# Substitutions in a nanobody designed against RsfS

The target is the ribosomal silencing factor RsfS from Candidatus Kinetoplastibacterium.

Target sequence: MCIDKLQQNIIEILEDLKSQDIVILDTKSNTILFDKMIITTSSSNRHGRAIATNLYKTKNKLNKSIKIEGVENGDWIIVDLEDIVVHIMQKDYRDLYDLESLWNK

Starting nanobody, numbered sequentially rather than by an antibody scheme: QVQLVETGGGLVQAGGSLRLSCVASGGTSGILTMGWFRQAPGKERDFVAGIIWPVGYTYYQDSVKGRFTISRDNAKNTVYLQMNSLKPEDTAVYYCKAALKDPSDSKGHYDVWGRGTLVTVSS

Predicted starting complex, target first:
């Protein structure tokens, strides 16, 4: 599956589950080895886990290995789909860490 | 205020293993990432492996995937690099790096580097 189709499938899931403020960043910087990062805001730990679960359920459809971190806490969940890494964050965590300024150099 | 100290470097034969440690001390509450870089003689400093600290997500340079494993001990503010199946091309000074959120500026991030530890892999 090409990266554009993978991105579209991810975006559809995020929109279907009503996540907010979806941002796509080109992360070809020297410090990160994947092509893109997608950042979105969850409304609760449970909402974030639901998004992560849906991404996991579609791994066979996406034909990608999936690594997920942060599900236990749920405030900041990272779903690694090899070429694209998805950050699912509650708003206060997203504002505090400001990943766009950390990686968008 | 934050200081990083690397240990565990040394001389090893090709195919061997080493484990590096990096201990962070001082005001460590704002750590966003920790990781390892390396610099071979005459080369630029290159990324090796890192951890997004609050979450525990790990990531690697392609050339070390499957051979190196980064891990952490939250209680000790320590990151480890287990290096297996070492090759002469892995010879370098290995530097620990932390990226931190500037608590006085909502948009600021800054880096702290260790002094490095030498790894030499002989054929």

Every structure and effect described here is a model's prediction, plausible but unverified by experiment.

## Methionine in place of Ile31

What does methionine in place of the binder's Ile31, in CDR1, do to predicted affinity for the target?

Result: Raises it, and this mutant becomes the current lead. Neither side chain touches the target consistently, so the benefit is probably indirect. The binder's Leu32 now packs against target Trp76 and Leu99, and its Lys101 hydrogen-bonds to the backbone of target Leu96.

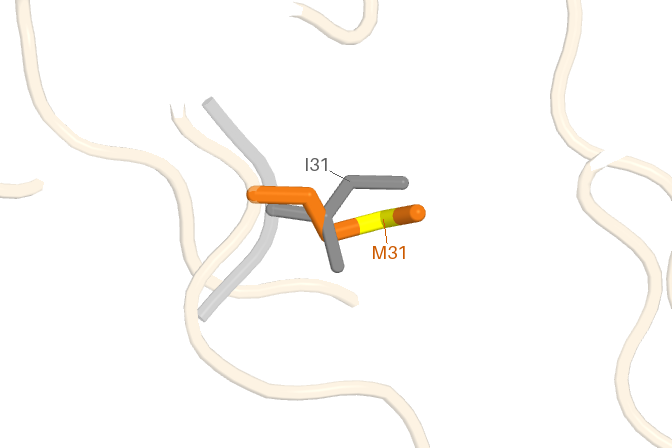
Methionine in place of Ile31, with the old side chain gray and the new one orange; target residues, blue in these close-ups, are too distant to appear. Each close-up shows one of several predicted models, with close polar atoms joined by dashes; only those that persist from model to model count as bonds in the text.

## Serine in place of Thr58

Does serine in place of the binder's Thr58, in CDR2, help or hurt predicted binding?

Result: Neither, so the current lead stays. Threonine hydrogen-bonds to target Lys67 through both backbone and side chain, while serine keeps only the backbone bond. The binder's Phe47 gains contact with target Thr31, and its Lys101 loses the bond to target Leu96. Neither lost bond appears essential.

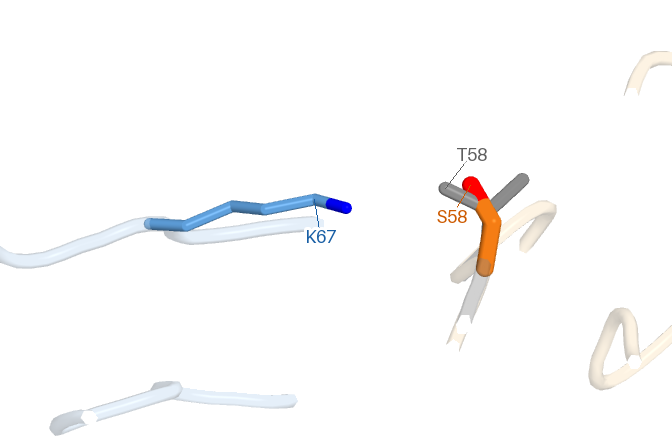
Serine in place of Thr58, beside target Lys67.

## Valine in place of Thr33, phenylalanine in place of Pro54

Good or bad for predicted binding: valine in place of the binder's Thr33 (CDR1), together with phenylalanine in place of Pro54 (CDR2)?

Result: Bad, and both are dropped. Position 33 trades a glancing touch on target Leu102 for packing on Trp103. Phenylalanine keeps proline's contact with target Trp76 and reaches Asn73 and Tyr93, but loses Tyr97. The binder's Leu32 also lets go of target Trp76, Leu99 and Leu102. This mutant alone cannot show which substitution is responsible.

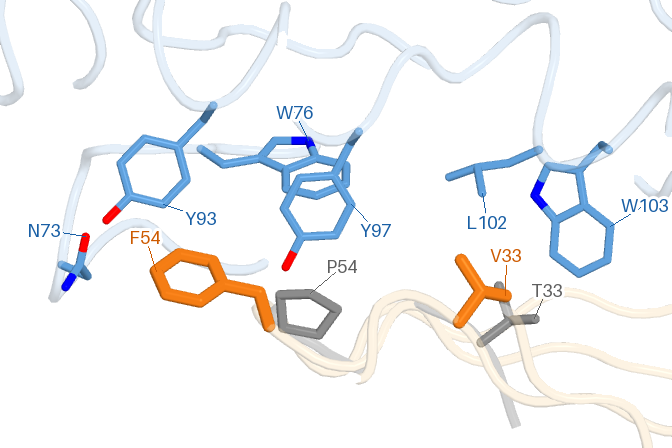
Valine in place of Thr33 and phenylalanine in place of Pro54, with target Asn73, Trp76, Tyr93, Tyr97, Leu102 and Trp103.

## Tryptophan in place of Ile52, glutamate in place of Lys97

What happens to predicted affinity with tryptophan in place of the binder's Ile52 (CDR2) and glutamate in place of Lys97 (CDR3)?

Result: It falls, so neither is kept. Tryptophan retains target Trp76 and Ile78 and adds His87, Leu99 and Leu102, but gives up Trp103. Glutamate removes a like-charge pairing with target Lys105 without forming a lasting contact. The binder's Phe47 loses target Leu33, and its Lys101 loses the bond to target Leu96. Either substitution could be the cause.

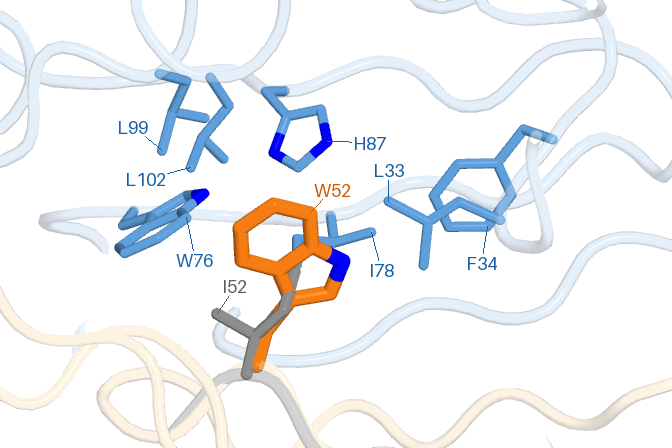
Tryptophan in place of Ile52, among target Trp76, Ile78, His87, Leu99 and Leu102.

## Valine in place of Thr33

On its own, does valine in place of the binder's Thr33 help or hurt predicted binding?

Result: Neither, and threonine stays. Where threonine grazes target Leu102, valine packs on target Ile32. The binder's framework residues Phe37 and Phe47 also reach that isoleucine, though Phe47 leaves target Leu33. Since valine is tolerated, the earlier setback probably comes from Phe54 or from the combination.

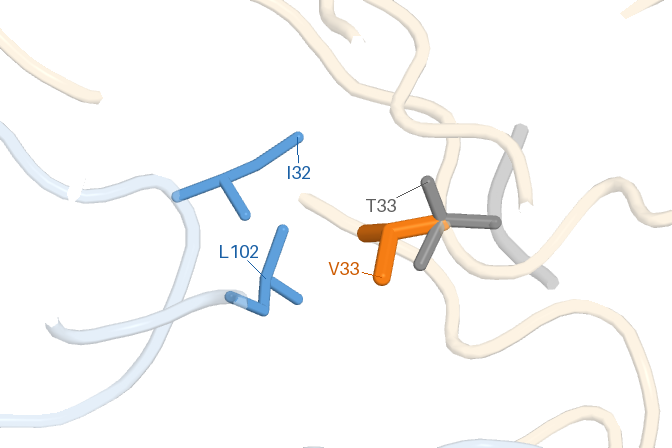
Valine in place of Thr33, with target Ile32 and Leu102.

## Serine in place of His109

Good or bad for predicted binding: serine in place of the binder's His109, in CDR3?

Result: Very bad, and it is discarded. Histidine hydrogen-bonds to target Ser101 and the backbone of Tyr97 while packing against Asp98 and Leu102. The mutant cannot be placed reliably on the target, presumably because serine is too short to do both jobs.

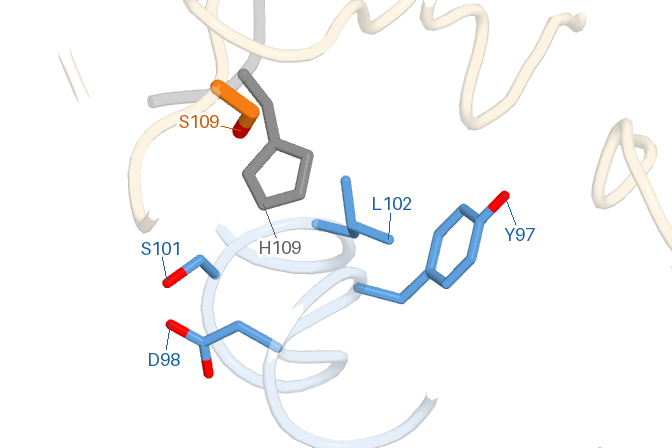
Serine in place of His109, with target Tyr97, Asp98, Ser101 and Leu102.

## Glutamate in place of Thr58

What does glutamate in place of the binder's Thr58 do to predicted affinity?

Result: Lowers it sharply, so threonine stays. Despite its complementary charge, glutamate forms no stable contact with target Lys67, and both of threonine's hydrogen bonds vanish. The binder's Leu32 loses target Leu99, though His109 gains packing on target Ser101. Given that serine is tolerated, a small neutral residue seems to fit better here.

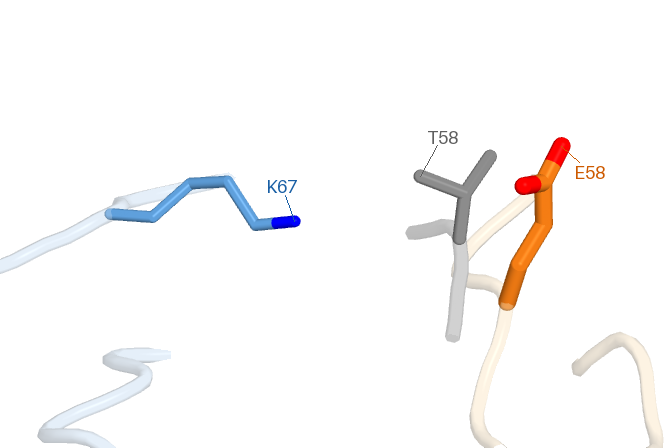
Glutamate in place of Thr58, beside target Lys67.

## Aspartate in place of Lys101

Does aspartate in place of the binder's Lys101, in CDR3, help or hurt predicted binding?

Result: Hurts badly, and lysine stays. Lysine packs on target Leu96 and hydrogen-bonds to its backbone, whereas the mutant has no dependable binding arrangement. Aspartate is shorter, cannot donate that bond, and is probably repelled by the nearby target Asp98.

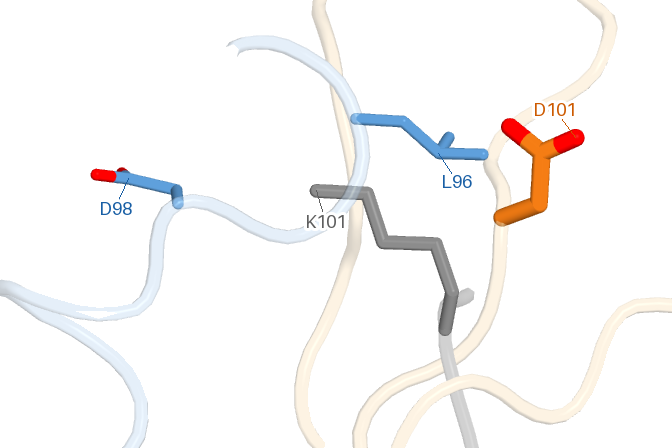
Aspartate in place of Lys101, with target Leu96 and Asp98.

## Tryptophan in place of Tyr57

Good or bad for predicted binding: tryptophan in place of the binder's Tyr57, in CDR2?

Result: Very bad, and it is not kept. Tyrosine lies against target Phe34, Lys67, Glu69, Ile78 and Asp80, hydrogen-bonding to the last. With tryptophan, no convincing complex emerges. Aromatic character seems insufficient, perhaps because the wider ring lacks the hydroxyl that reaches target Asp80.

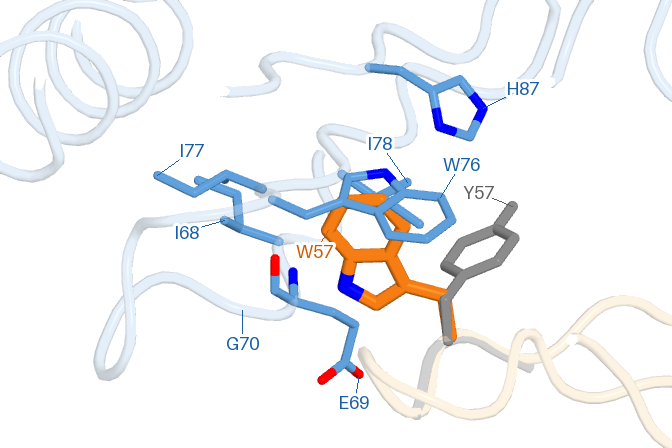
Tryptophan in place of Tyr57, overlaid on the current lead's pose, near target Glu69, Trp76, Ile78 and His87.

## Aspartate in place of Tyr57

What does aspartate in place of the binder's Tyr57 do to predicted affinity?

Result: Lowers it greatly, so tyrosine remains. Again the binder's placement is uncertain. Aspartate removes both the ring and the hydrogen-bond donor, and its charge probably conflicts with target Glu69 and Asp80.

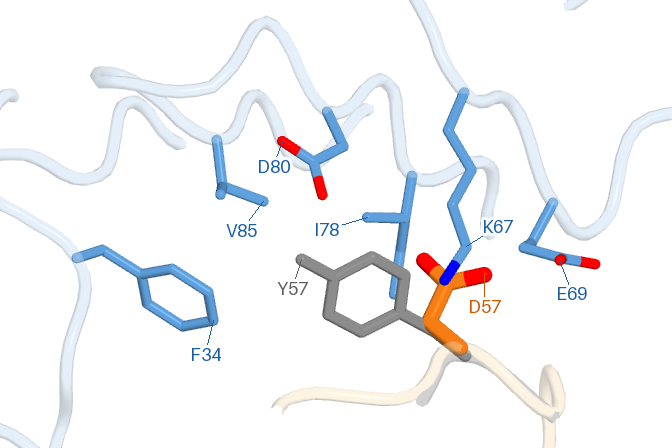
Aspartate in place of Tyr57, overlaid on the current lead's pose, near target Lys67, Glu69, Ile78 and Asp80.

## Valine in place of Leu32

Does valine in place of the binder's Leu32, in CDR1, help or hurt predicted binding?

Result: Helps, making this mutant the current lead. Leucine touches target Trp76, Tyr97, Leu99 and Leu102, while valine keeps only Tyr97. Meanwhile, the binder's Lys101 exchanges its bond to target Leu96 for a salt bridge with Asp98. The smaller side chain may let the loops settle into this arrangement, outweighing the lost packing.

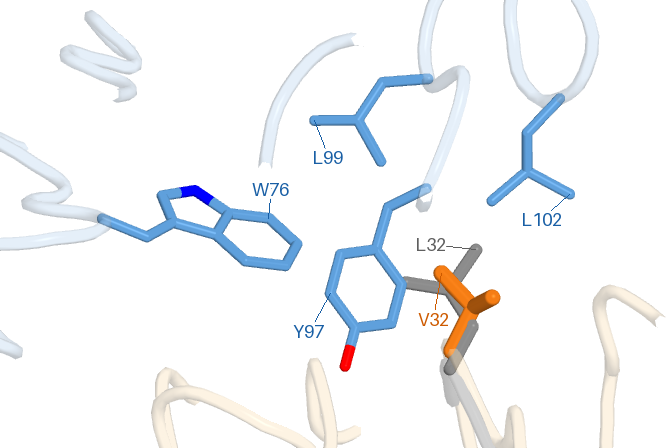
Valine in place of Leu32, with target Trp76, Tyr97, Leu99 and Leu102.

## Arginine in place of Ile52

Good or bad for predicted binding: arginine in place of the binder's Ile52?

Result: Very bad, and it is dropped. Isoleucine rests against target Trp76, Ile78 and Trp103, but the mutant finds no trustworthy fit. Burying a charge in this largely hydrophobic patch is probably too costly.

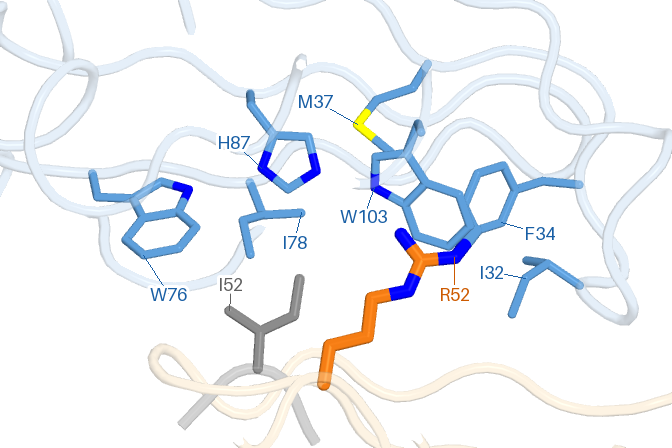
Arginine in place of Ile52, among target Met37, Trp76, Ile78, His87 and Trp103.

## Tyrosine in place of Ile52, serine in place of Thr58

What happens to predicted affinity with tyrosine in place of the binder's Ile52 and serine in place of Thr58?

Result: It rises, and both pass into the current lead. Tyrosine keeps isoleucine's packing on target Trp76, Ile78 and Trp103, adds His87 and Leu99, and hydrogen-bonds to Trp103. Serine loses the backbone bond to target Lys67 and only brushes it. Because serine alone makes little difference in an earlier lead, tyrosine is the likelier source of the gain, apparently filling the patch while finding a partner for its hydroxyl.

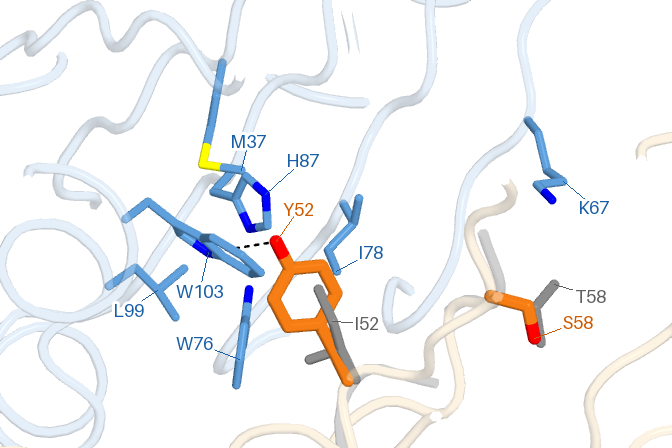
Tyrosine in place of Ile52 and serine in place of Thr58, with target Lys67, Trp76, Ile78, His87, Leu99 and Trp103.

## Tryptophan in place of Tyr52, valine in place of Tyr57

Do tryptophan in place of the binder's Tyr52 and valine in place of Tyr57 together help or hurt predicted binding?

Result: They hurt severely, and both tyrosines stay. Tryptophan reaches target Leu33, Met37 and Leu102 but loses Leu99 and the bond to Trp103. Valine holds only target Glu69 and Ile78, giving up Lys67, Val85 and the bond to Asp80. The binder's Val32 and Val55 also shed contacts. Either lost hydrogen bond could matter.

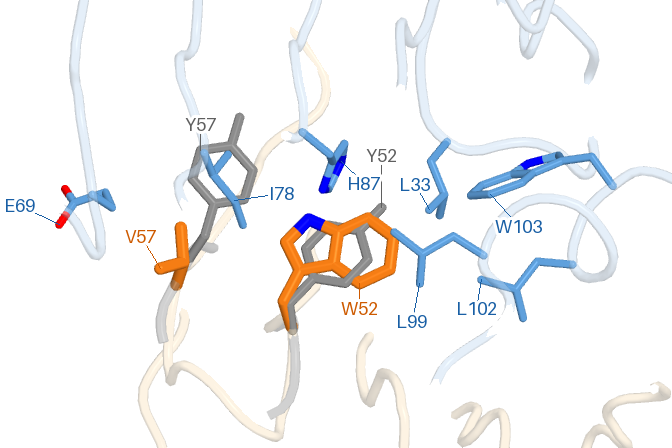
Tryptophan in place of Tyr52 and valine in place of Tyr57, with target Glu69, Ile78, His87, Leu102 and Trp103.

## Serine in place of His109, revisited

Good or bad for predicted binding: serine in place of the binder's His109, now alongside Val32, Tyr52 and Ser58?

Result: Very bad again, so histidine stays. Serine only skims target Leu102, losing the bond to Tyr97 and the packing on Asp98 and Ser101. The binder's Lys107 also loses its backbone bond to target Ser101. Gains elsewhere do not appear to replace this CDR3 anchor.

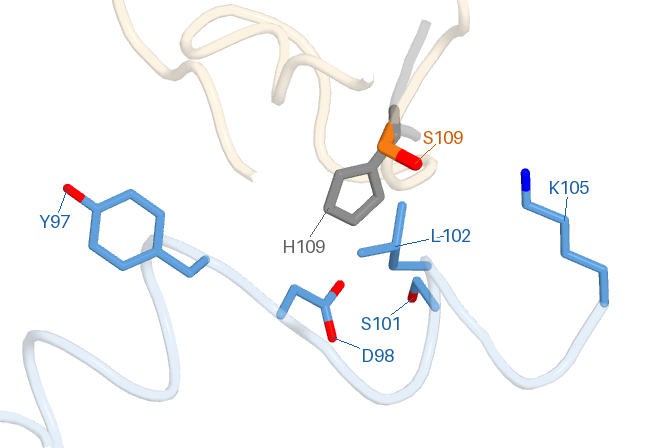
Serine in place of His109, with target Tyr97, Asp98, Ser101, Leu102 and Lys105.

## Phenylalanine in place of Val55

What does phenylalanine in place of the binder's Val55, in CDR2, do to predicted affinity?

Result: Lowers it steeply, and valine is retained. Phenylalanine keeps target Trp76 and Ile78 but loses Glu69, and the binder shifts position. Its Tyr57 leaves target Lys67, and its Lys107 loses the bond to target Ser101. The ring is probably too bulky for the space against the target's strands.

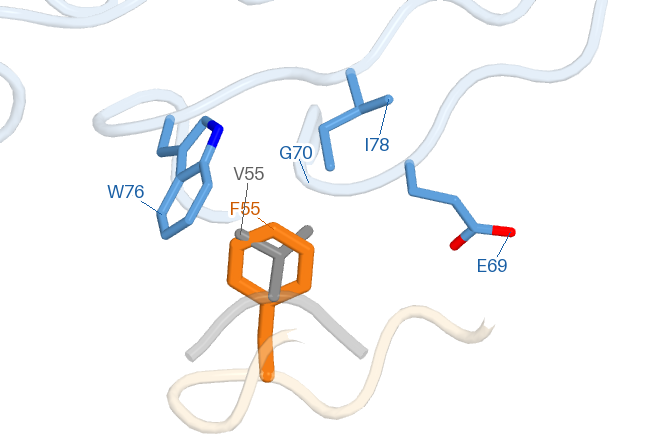
Phenylalanine in place of Val55, with target Glu69, Gly70, Trp76 and Ile78.

## Valine in place of Tyr52, lysine in place of His109

Do valine in place of the binder's Tyr52 and lysine in place of His109 together help or hurt predicted binding?

Result: They hurt considerably, and neither is kept. Valine holds target Trp76 and Ile78 but loses His87, Leu99 and Trp103. Lysine packs on target Ser101 and Leu102 and bonds to the backbone of Ser101, but gives up Tyr97 and Asp98. New contacts from the binder's Val32, Thr33 and Ser58 do not make up the difference, and the cost cannot be assigned to one substitution.

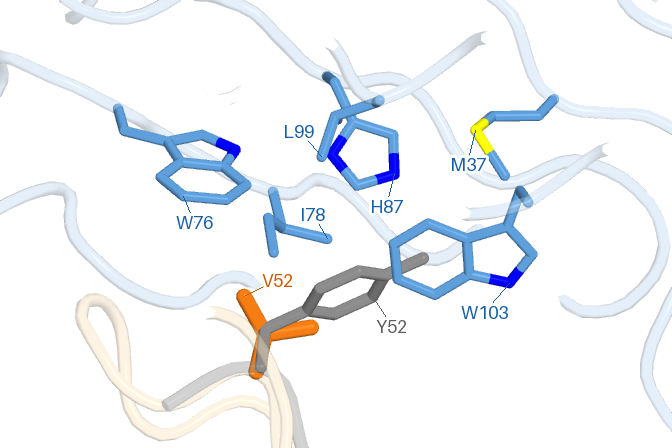
Valine in place of Tyr52, among target Trp76, Ile78, His87, Leu99 and Trp103.

## Tyrosine in place of Pro54

Good or bad for predicted binding: tyrosine in place of the binder's Pro54?

Result: Good, and it joins the current lead. Tyrosine preserves proline's packing on target Trp76 and Tyr97, adds Tyr93 and Asp75, and hydrogen-bonds to Asp75. The binder's Phe37 and Tyr59 also gain contact with target Ile32. The hydroxyl may explain why tyrosine fares better than phenylalanine, although that mutant carries Val33 and comes from an earlier lead.

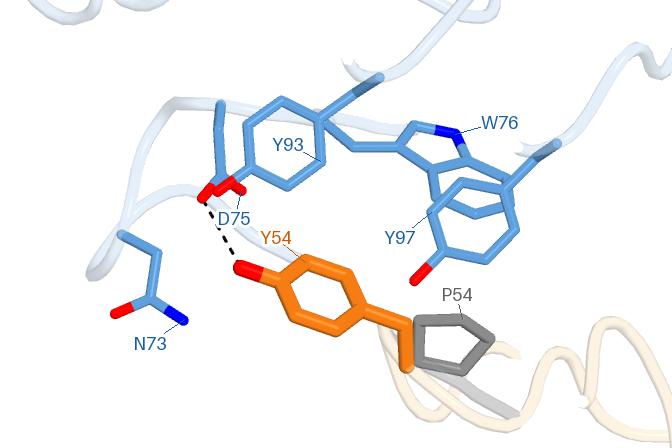
Tyrosine in place of Pro54, with target Asn73, Asp75, Trp76, Tyr93 and Tyr97.

## The best design

This last mutant is the best overall, differing from the start by Met31, Val32, Tyr52, Tyr54 and Ser58. It is predicted to bind far better than the starting nanobody, with a confidently modelled interface.

Final sequence: QVQLVETGGGLVQAGGSLRLSCVASGGTSGMVTMGWFRQAPGKERDFVAGIYWYVGYSYYQDSVKGRFTISRDNAKNTVYLQMNSLKPEDTAVYYCKAALKDPSDSKGHYDVWGRGTLVTVSS

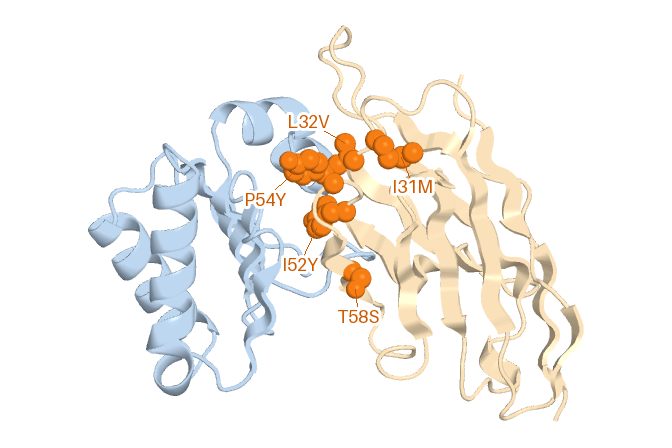
The final complex, with the target pale blue, the binder pale orange and the substituted side chains as orange spheres.

## What RsfS wants from a binder

The predictions favor three CDR2 tyrosines that each combine ring packing with a hydrogen bond. Tyr52 covers target Trp76, Ile78 and His87 and bonds to Trp103. Tyr54 meets target Trp76, Tyr93 and Tyr97 and bonds to Asp75. Tyr57 lies across target Lys67, Glu69 and Ile78 and bonds to Asp80.

In CDR3, they favor histidine at 109, bonded to the backbone of target Tyr97, and lysine at 101, paired with target Asp98. Compact hydrophobic side chains suit binder positions 32 and 55, threonine or serine suits 58, and methionine at 31 seems to help indirectly. The binder's Phe37, Phe47 and Tyr59 complete the interface around target Ile32.

The predictions disfavor arginine at binder position 52, acidic residues at 57, 58 or 101, larger rings at 55 or 57, and a short side chain at 109. Size alone is a poor guide: the favored side chains fit the available space and offer a suitable partner to the target's nearby polar groups.